User: How can a small helical binder grip a patch of loops and strands where aromatic rings and prolines lie among charged side chains? The target is catechol 2,3-dioxygenase from Bacillota.

Target sequence: MALIDNTAIMQIAIIVKDIKKTAENYAKVFGMPVPEIQDVPPVSEVPIFYRGERTDSRAKICCFQMGNIILELTEPDETPSSWKEFYDKHGQGVHHIGIQVQDRDAALEALQDLGAEVNHVGYYPTGSYTFMDCMEQFGVNFNIKHGGEDNRDKLITGGEENE

Starting minibinder: MNPKAREKEIEAYLSPRQRKALEELLENINIPDLEELAEKNPYLRPWFEFLKRAFEEFVDAVERGAPPSEVREAAKRFVDALENLWAQLQ

A model of the two together, with the target as the first chain:
Amino acid sequence: MALIDNTAIMQIAIIVKDIKKTAENYAKVFGMPVPEIQDVPPVSEVPIFYRGERTDSRAKICCFQMGNIILELTEPDETPSSWKEFYDKHGQGVHHIGIQVQDRDAALEALQDLGAEVNHVGYYPTGSYTFMDCMEQFGVNFNIKHGGEDNRDKLITGGEENE
Amino acid sequence: MNPKAREKEIEAYLSPRQRKALEELLENINIPDLEELAEKNPYLRPWFEFLKRAFEEFVDAVERGAPPSEVREAAKRFVDALENLWAQLQ
């Protein structure tokens, strides 16, 4: 029996040094307009906890709709976060794959039983996103996405649930 | 809304972790004071409105005699909304 309630990968997130130039490269190769580059919401709107500590990180995000998957580019700022940690350790690269689950507690427990750790959490009123530090176990980190109203949250945020 | 009055009823549908969370949150959060704060603070208003909606959906599901799985989902959403609001207040 599956320990996680969804197998659909819906997001690939990549840490980049220069989000504007990188987004332009993707747009050119794939024949797409350059999507809007946005800051992640301020912590007054979406509180973020990195390794259990509240952080003011304002990373930049740019999202491409690639068929059924969102390709998310993230340029970290200098504030502590999973994004900055990854960049400092690895440079540019694939930070995580995202999976939307219905049971967050079960998903986190399953990953933690294999040695994964909660690295970074962002909270919304009705949901959350959780970056699991699990490169050792899976070769890539996971973003466990949970909750949110229907499609309304996605439309309002322009894809912020993919963070 | 008065989730303290329904606490044992909500807990009946929760995992042990969520029961403990609900108990701790209700000790730290005065819902009437929070409602008043949310009326005056636009950053907190959506968080409180989702919390209130989740509680009302739980009460409605119980009073209609909804299937246990529906009541459980409503109880879980209420605890999630309360936990998320507490994270916002930290």

Advisor: It has to fit the nonpolar surfaces while replacing the hydrogen bonds that buried polar groups would make with water. All structures and binding effects here are inferred by computation, not observed.

User: The starting design has no reliable pose, so its Phe50, in helix 4, has no known contacts. What does F50H do?

Advisor: Predicted affinity is higher, and this mutant becomes the working design. His50 rests against target Pro125 and Thr126, perhaps because a smaller, polar ring suits that loop.

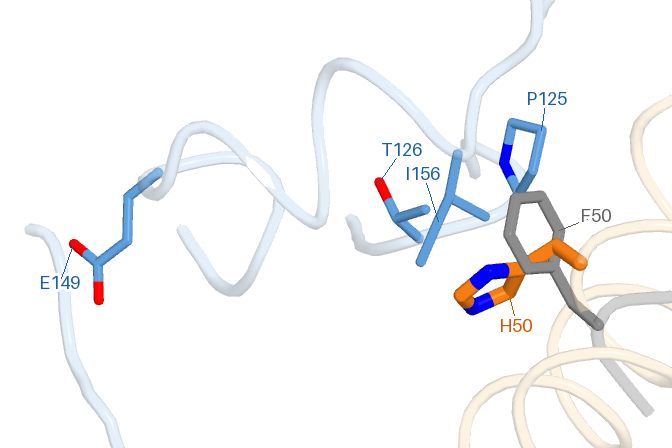
F50H near target Pro125 and Thr126, with the old side chain gray, the new one orange and target residues blue. Throughout, dashed lines are the polar contacts of just the one model drawn; the discussion ignores those that don't recur across predictions.

User: What about D80G+Q90Y? Asp80 grazes target His146, and Gln90 lies against target Phe49.

Advisor: Predicted affinity is much lower, with no dependable pose. Glycine may loosen helix 5, or tyrosine may fit poorly; their effects cannot be separated.

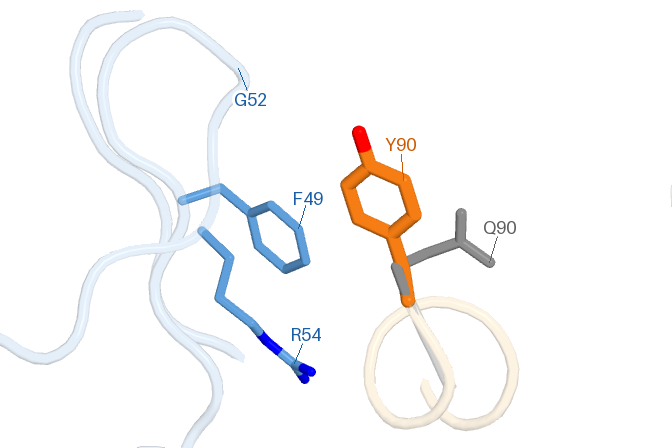
Q90Y with target Phe49, Gly52 and Arg54.

User: Trp47, in helix 4, packs against target Pro47, Tyr123, Tyr124 and Pro125. And W47Y?

Advisor: This gives much higher predicted affinity and is carried forward. Tyr47 still touches target Tyr124 and Pro125, and adds hydrogen bonds to the backbone of target Glu45 and Tyr123, probably anchoring the ring. Binder Pro46 and Glu83 gain contacts, while Gln88 and Gln90 lose some.

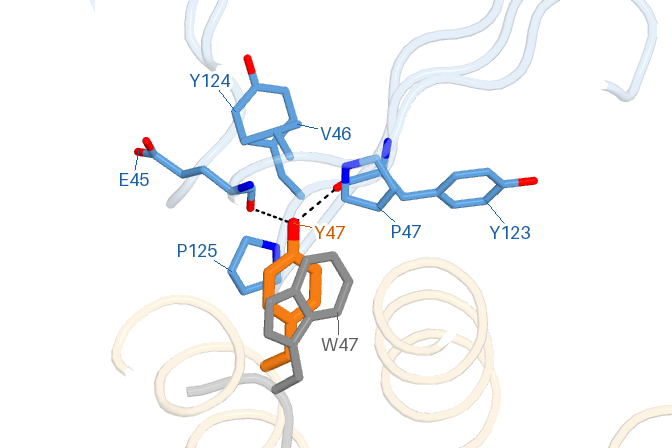
W47Y with target Glu45, Pro47 and Tyr123 to Pro125.

User: How does Y47L fare, replacing that packed, hydrogen-bonded tyrosine?

Advisor: Predicted affinity is far lower, and no convincing pose emerges. Leucine offers neither the flat ring nor the hydroxyl, so hydrophobicity alone seems insufficient.

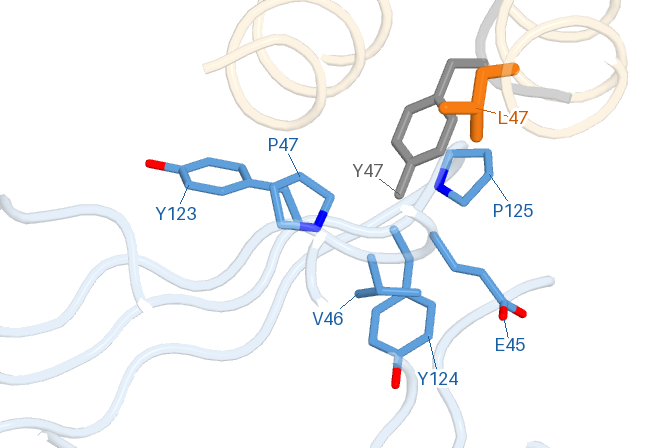
Y47L laid onto the earlier pose, with target Glu45 and Tyr123 to Pro125.

User: And Y47K, at the same tyrosine?

Advisor: The mutant has far lower predicted affinity and no reliable pose. Lysine can donate hydrogen bonds, but it is flexible and would probably put a charge among rings.

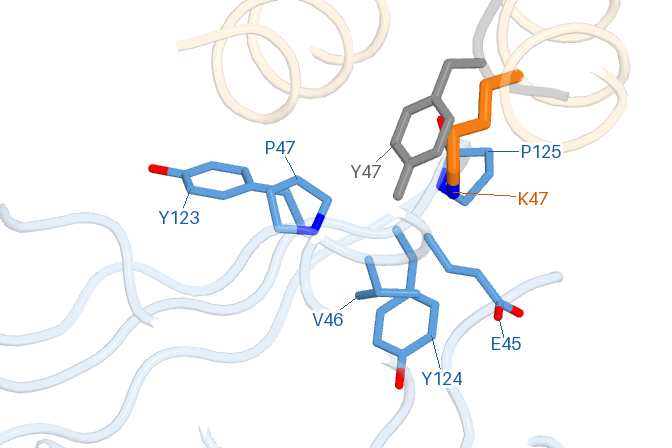
Y47K laid onto the earlier pose, with target Glu45 and Tyr123 to Pro125.

User: Tyr43, in a binder loop, leans on target Ser44 and Glu45. What about Y43N?

Advisor: Predicted affinity is about the same, so Tyr43 stays. Asn43 keeps both contacts and hydrogen bonds to the backbone of target Ser44, suggesting that the ring is dispensable.

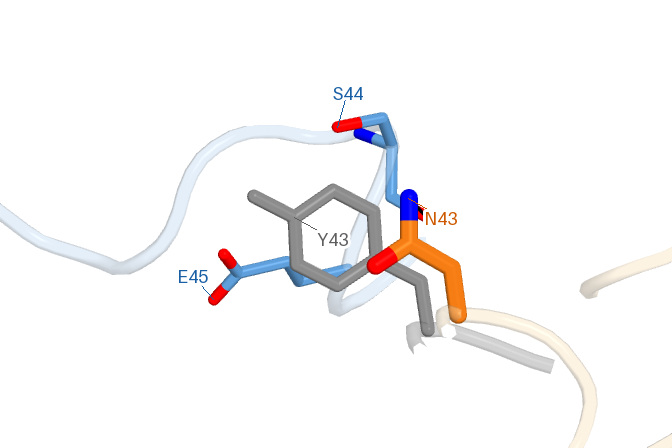
Y43N with target Ser44 and Glu45.

User: Ala87, in helix 5, sits against target Tyr123. What does A87S do?

Advisor: It lowers predicted affinity. Ser87 touches target Pro47, Phe49 and Tyr123, and its backbone hydrogen bonds to target Arg54. Despite the added contacts, a hydroxyl may be costly to bury among these rings.

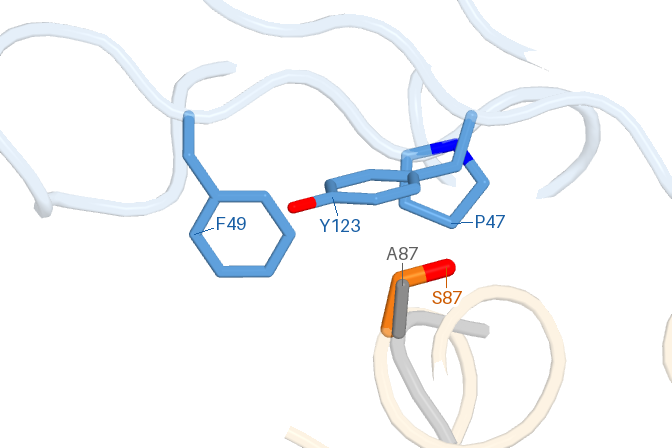
A87S with target Pro47, Phe49 and Tyr123.

User: Asn84, in the same helix, hydrogen bonds to the backbone of target Tyr124 and Pro125. And N84I?

Advisor: Predicted affinity is much lower. Ile84 packs against target Tyr123, Pro125 and Gly127, but its side chain cannot hydrogen bond, which likely leaves the target backbone unsatisfied.

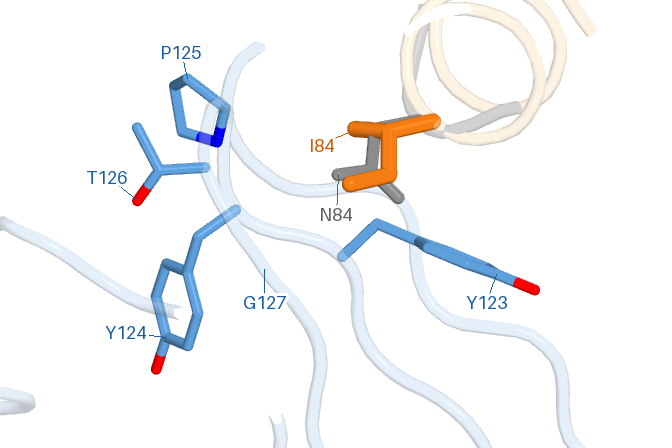
N84I with target Tyr123 to Gly127.

User: Glu83 lies against target Tyr123. What happens with E83G?

Advisor: Lower predicted affinity follows. Gly83 has no lasting target contact, and glycine may also weaken the helix.

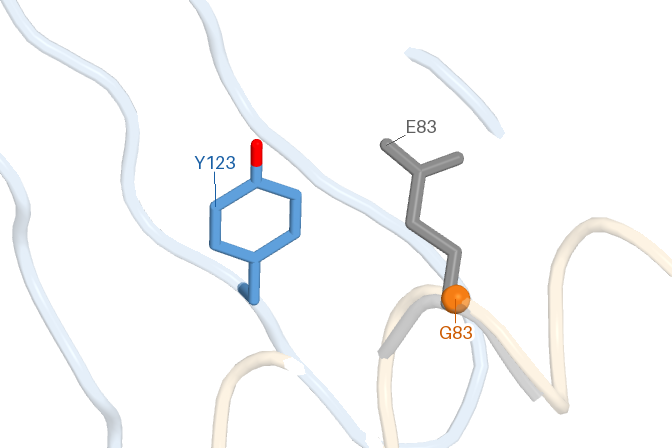
E83G with target Tyr123.

User: What about A87E, at the alanine touching target Tyr123?

Advisor: Predicted affinity is far lower, without a trustworthy pose. As with serine, polarity seems unwelcome, and glutamate adds bulk and charge.

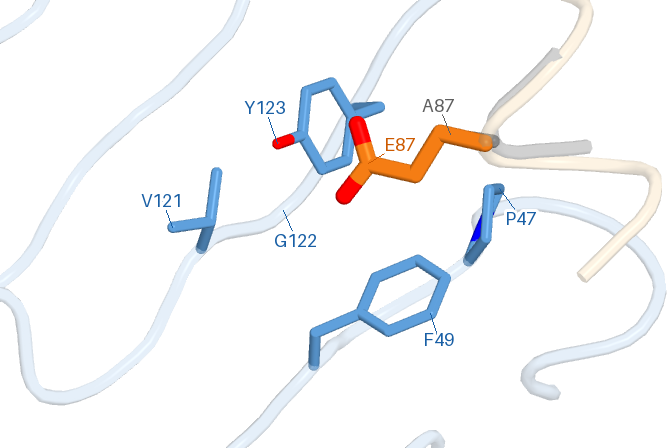
A87E laid onto the earlier pose, with target Pro47, Phe49 and Tyr123.

User: Consider A54R+N84H. Binder Ala54 has no steady contact, while Asn84 bonds to the backbone of target Tyr124 and Pro125.

Advisor: Predicted affinity is higher, and both mutations join the working design. His84 keeps the bond to target Tyr124 and packs against Tyr123, Gly127 and Ser128, while binder Glu83 gains a hydrogen bond to target Tyr123. Binder Arg54 makes no steady contact yet. Histidine's mix of packing and hydrogen bonding may help, but neither mutation is tested alone.

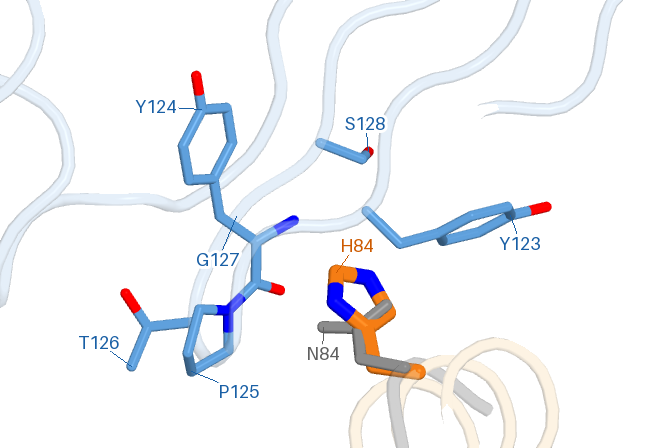
N84H with target Tyr123 to Ser128.

User: How does Y47K behave in this background? Tyr47 still bonds to the backbone of target Glu45 and Tyr123.

Advisor: Again predicted affinity is far lower, with no credible pose. The added mutations apparently cannot compensate for losing tyrosine.

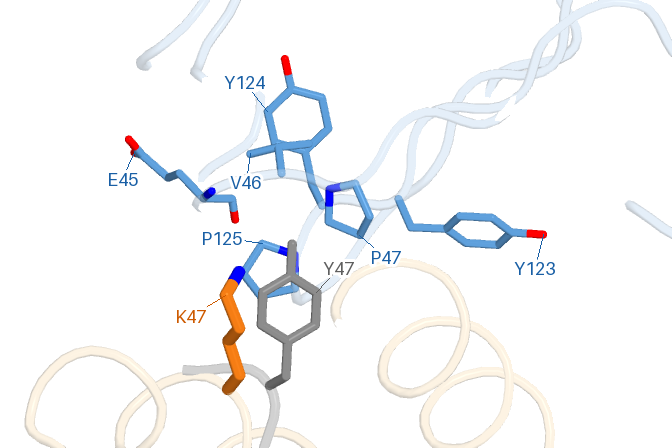
Y47K laid onto the earlier pose, with target Glu45 and Tyr123 to Pro125.

User: And E83D+A87S? Glu83 packs and hydrogen bonds with target Tyr123, and Ala87 touches target Phe49 and Tyr123.

Advisor: The pair has much lower predicted affinity and no settled pose. Serine is already unfavorable alone, and the shorter aspartate may fail to reach target Tyr123.

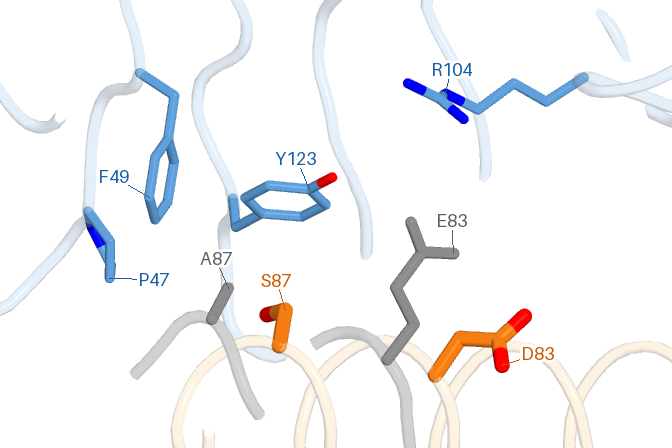
E83D+A87S with target Pro47, Phe49, Arg104 and Tyr123.

User: Arg17, in helix 2, has no steady target contact. What does R17L do?

Advisor: Predicted affinity is essentially unchanged, and the mutation is not kept. Leu17 makes no lasting contact either.

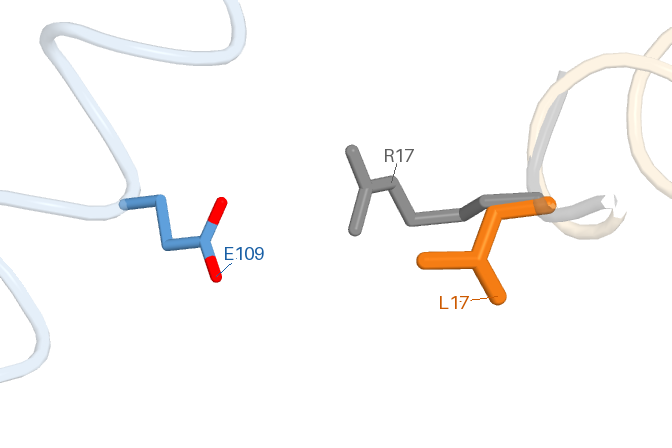
R17L with target Glu109.

User: What about R17F+E73K+L85V+Q88F? Of these residues, only Gln88 steadily engages the target, touching Pro47 and bonding to the Ser44 backbone.

Advisor: Together they give higher predicted affinity and become the working design. Phe88 packs against target Glu45 and Pro47, and its backbone hydrogen bonds to target Arg54; the other three make no steady contact. An aromatic ring against proline is plausibly favorable, though no single mutation can be credited.

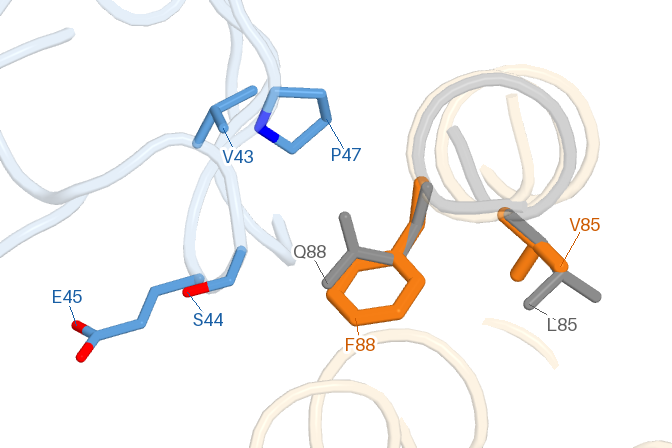
L85V+Q88F with target Val43, Ser44, Glu45 and Pro47.

User: Consider Y47I+H50I+F88H+Q90Y. Tyr47 bonds to the backbone of target Glu45 and Tyr123, and His50 to that of Pro125. Phe88 covers target Glu45 and Pro47, and Gln90 meets target Phe49.

Advisor: Predicted affinity is far lower, and the pose shifts. Ile47 and Tyr90 only brush the target, Ile50 loses steady contact, and binder Arg53 loses its salt bridge to target Glu149. His88 bonds to the backbone of target Tyr123 and Tyr124. Losing Tyr47 is a likely cause, given the other substitutions there, but it is not isolated.

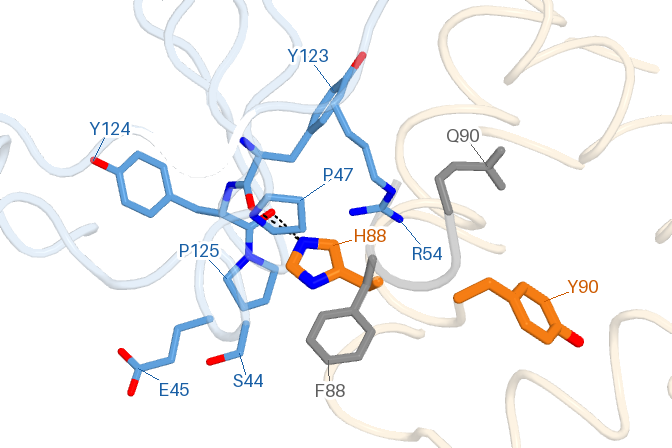
F88H+Q90Y with target Glu45, Pro47, Arg54 and Tyr123 to Pro125.

User: His84 packs against target Tyr123, Gly127 and Ser128 and bonds to the Tyr124 backbone. And H84F?

Advisor: Much lower affinity is predicted. The binder shifts, Phe84 rests on target Pro47 and Tyr123 to Pro125, and binder Tyr47 loses its bond to target Glu45. Like isoleucine, phenylalanine lacks the polar group this position appears to need.

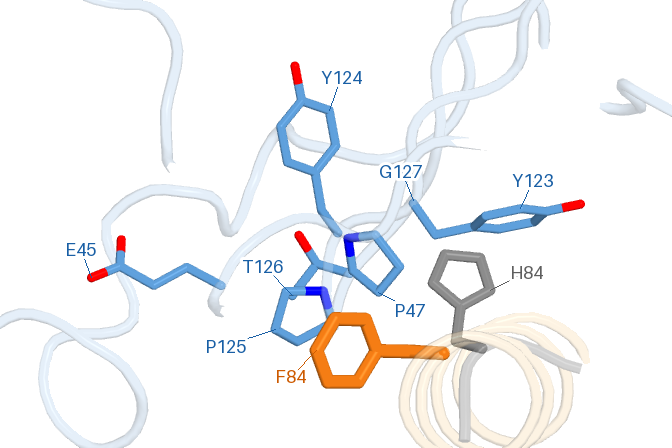
H84F with target Glu45, Pro47 and Tyr123 to Gly127.

User: What about Y47W, at the tyrosine bonded to the backbone of target Glu45 and Tyr123?

Advisor: Predicted affinity is far lower. Trp47 packs against target Pro47 and Tyr123 to Pro125 but makes neither hydrogen bond, so a larger ring seems no substitute for a well-placed hydroxyl.

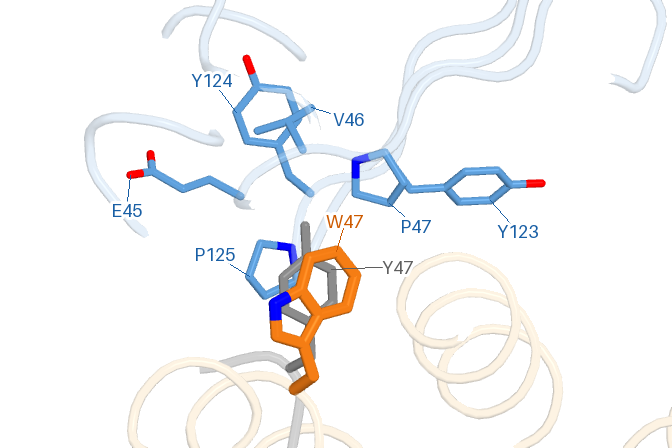
Y47W with target Glu45, Pro47 and Tyr123 to Pro125.

User: Which design is best overall?

Advisor: The one carrying R17F+W47Y+F50H+A54R+E73K+N84H+L85V+Q88F, with a confidently modelled interface and far higher predicted affinity than the start.

Its sequence: MNPKAREKEIEAYLSPFQRKALEELLENINIPDLEELAEKNPYLRPYFEHLKRRFEEFVDAVERGAPPSEVRKAAKRFVDALEHVWAFLQ

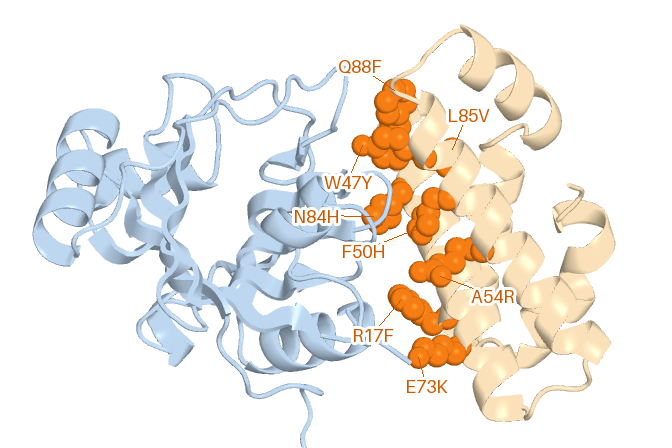
The final complex, with the target pale blue, the binder pale orange and side chains that differ from the start as orange spheres.

User: What does this target want from a binder?

Advisor: The predictions favor side chains that both pack against the target's Tyr123 to Ser128 segment and hydrogen bond to its backbone. That means tyrosine at binder position 47, histidine at 50, and histidine or asparagine at 84. They also favor a small, nonpolar alanine at 87 and glutamate at 83, both against target Tyr123.

Around this core, binder Pro46 meets target Pro125, Phe88 covers target Pro47, and Gln90 touches target Phe49. In the final model, binder Arg53 and Arg54 form salt bridges with target Glu149, and the latter also with Glu160, though their value is not tested separately. Binder positions 17 and 43 look tolerant.

The predictions argue against replacing Tyr47, putting purely hydrophobic residues at 84, adding polarity at 87, or trimming Glu83 to glycine.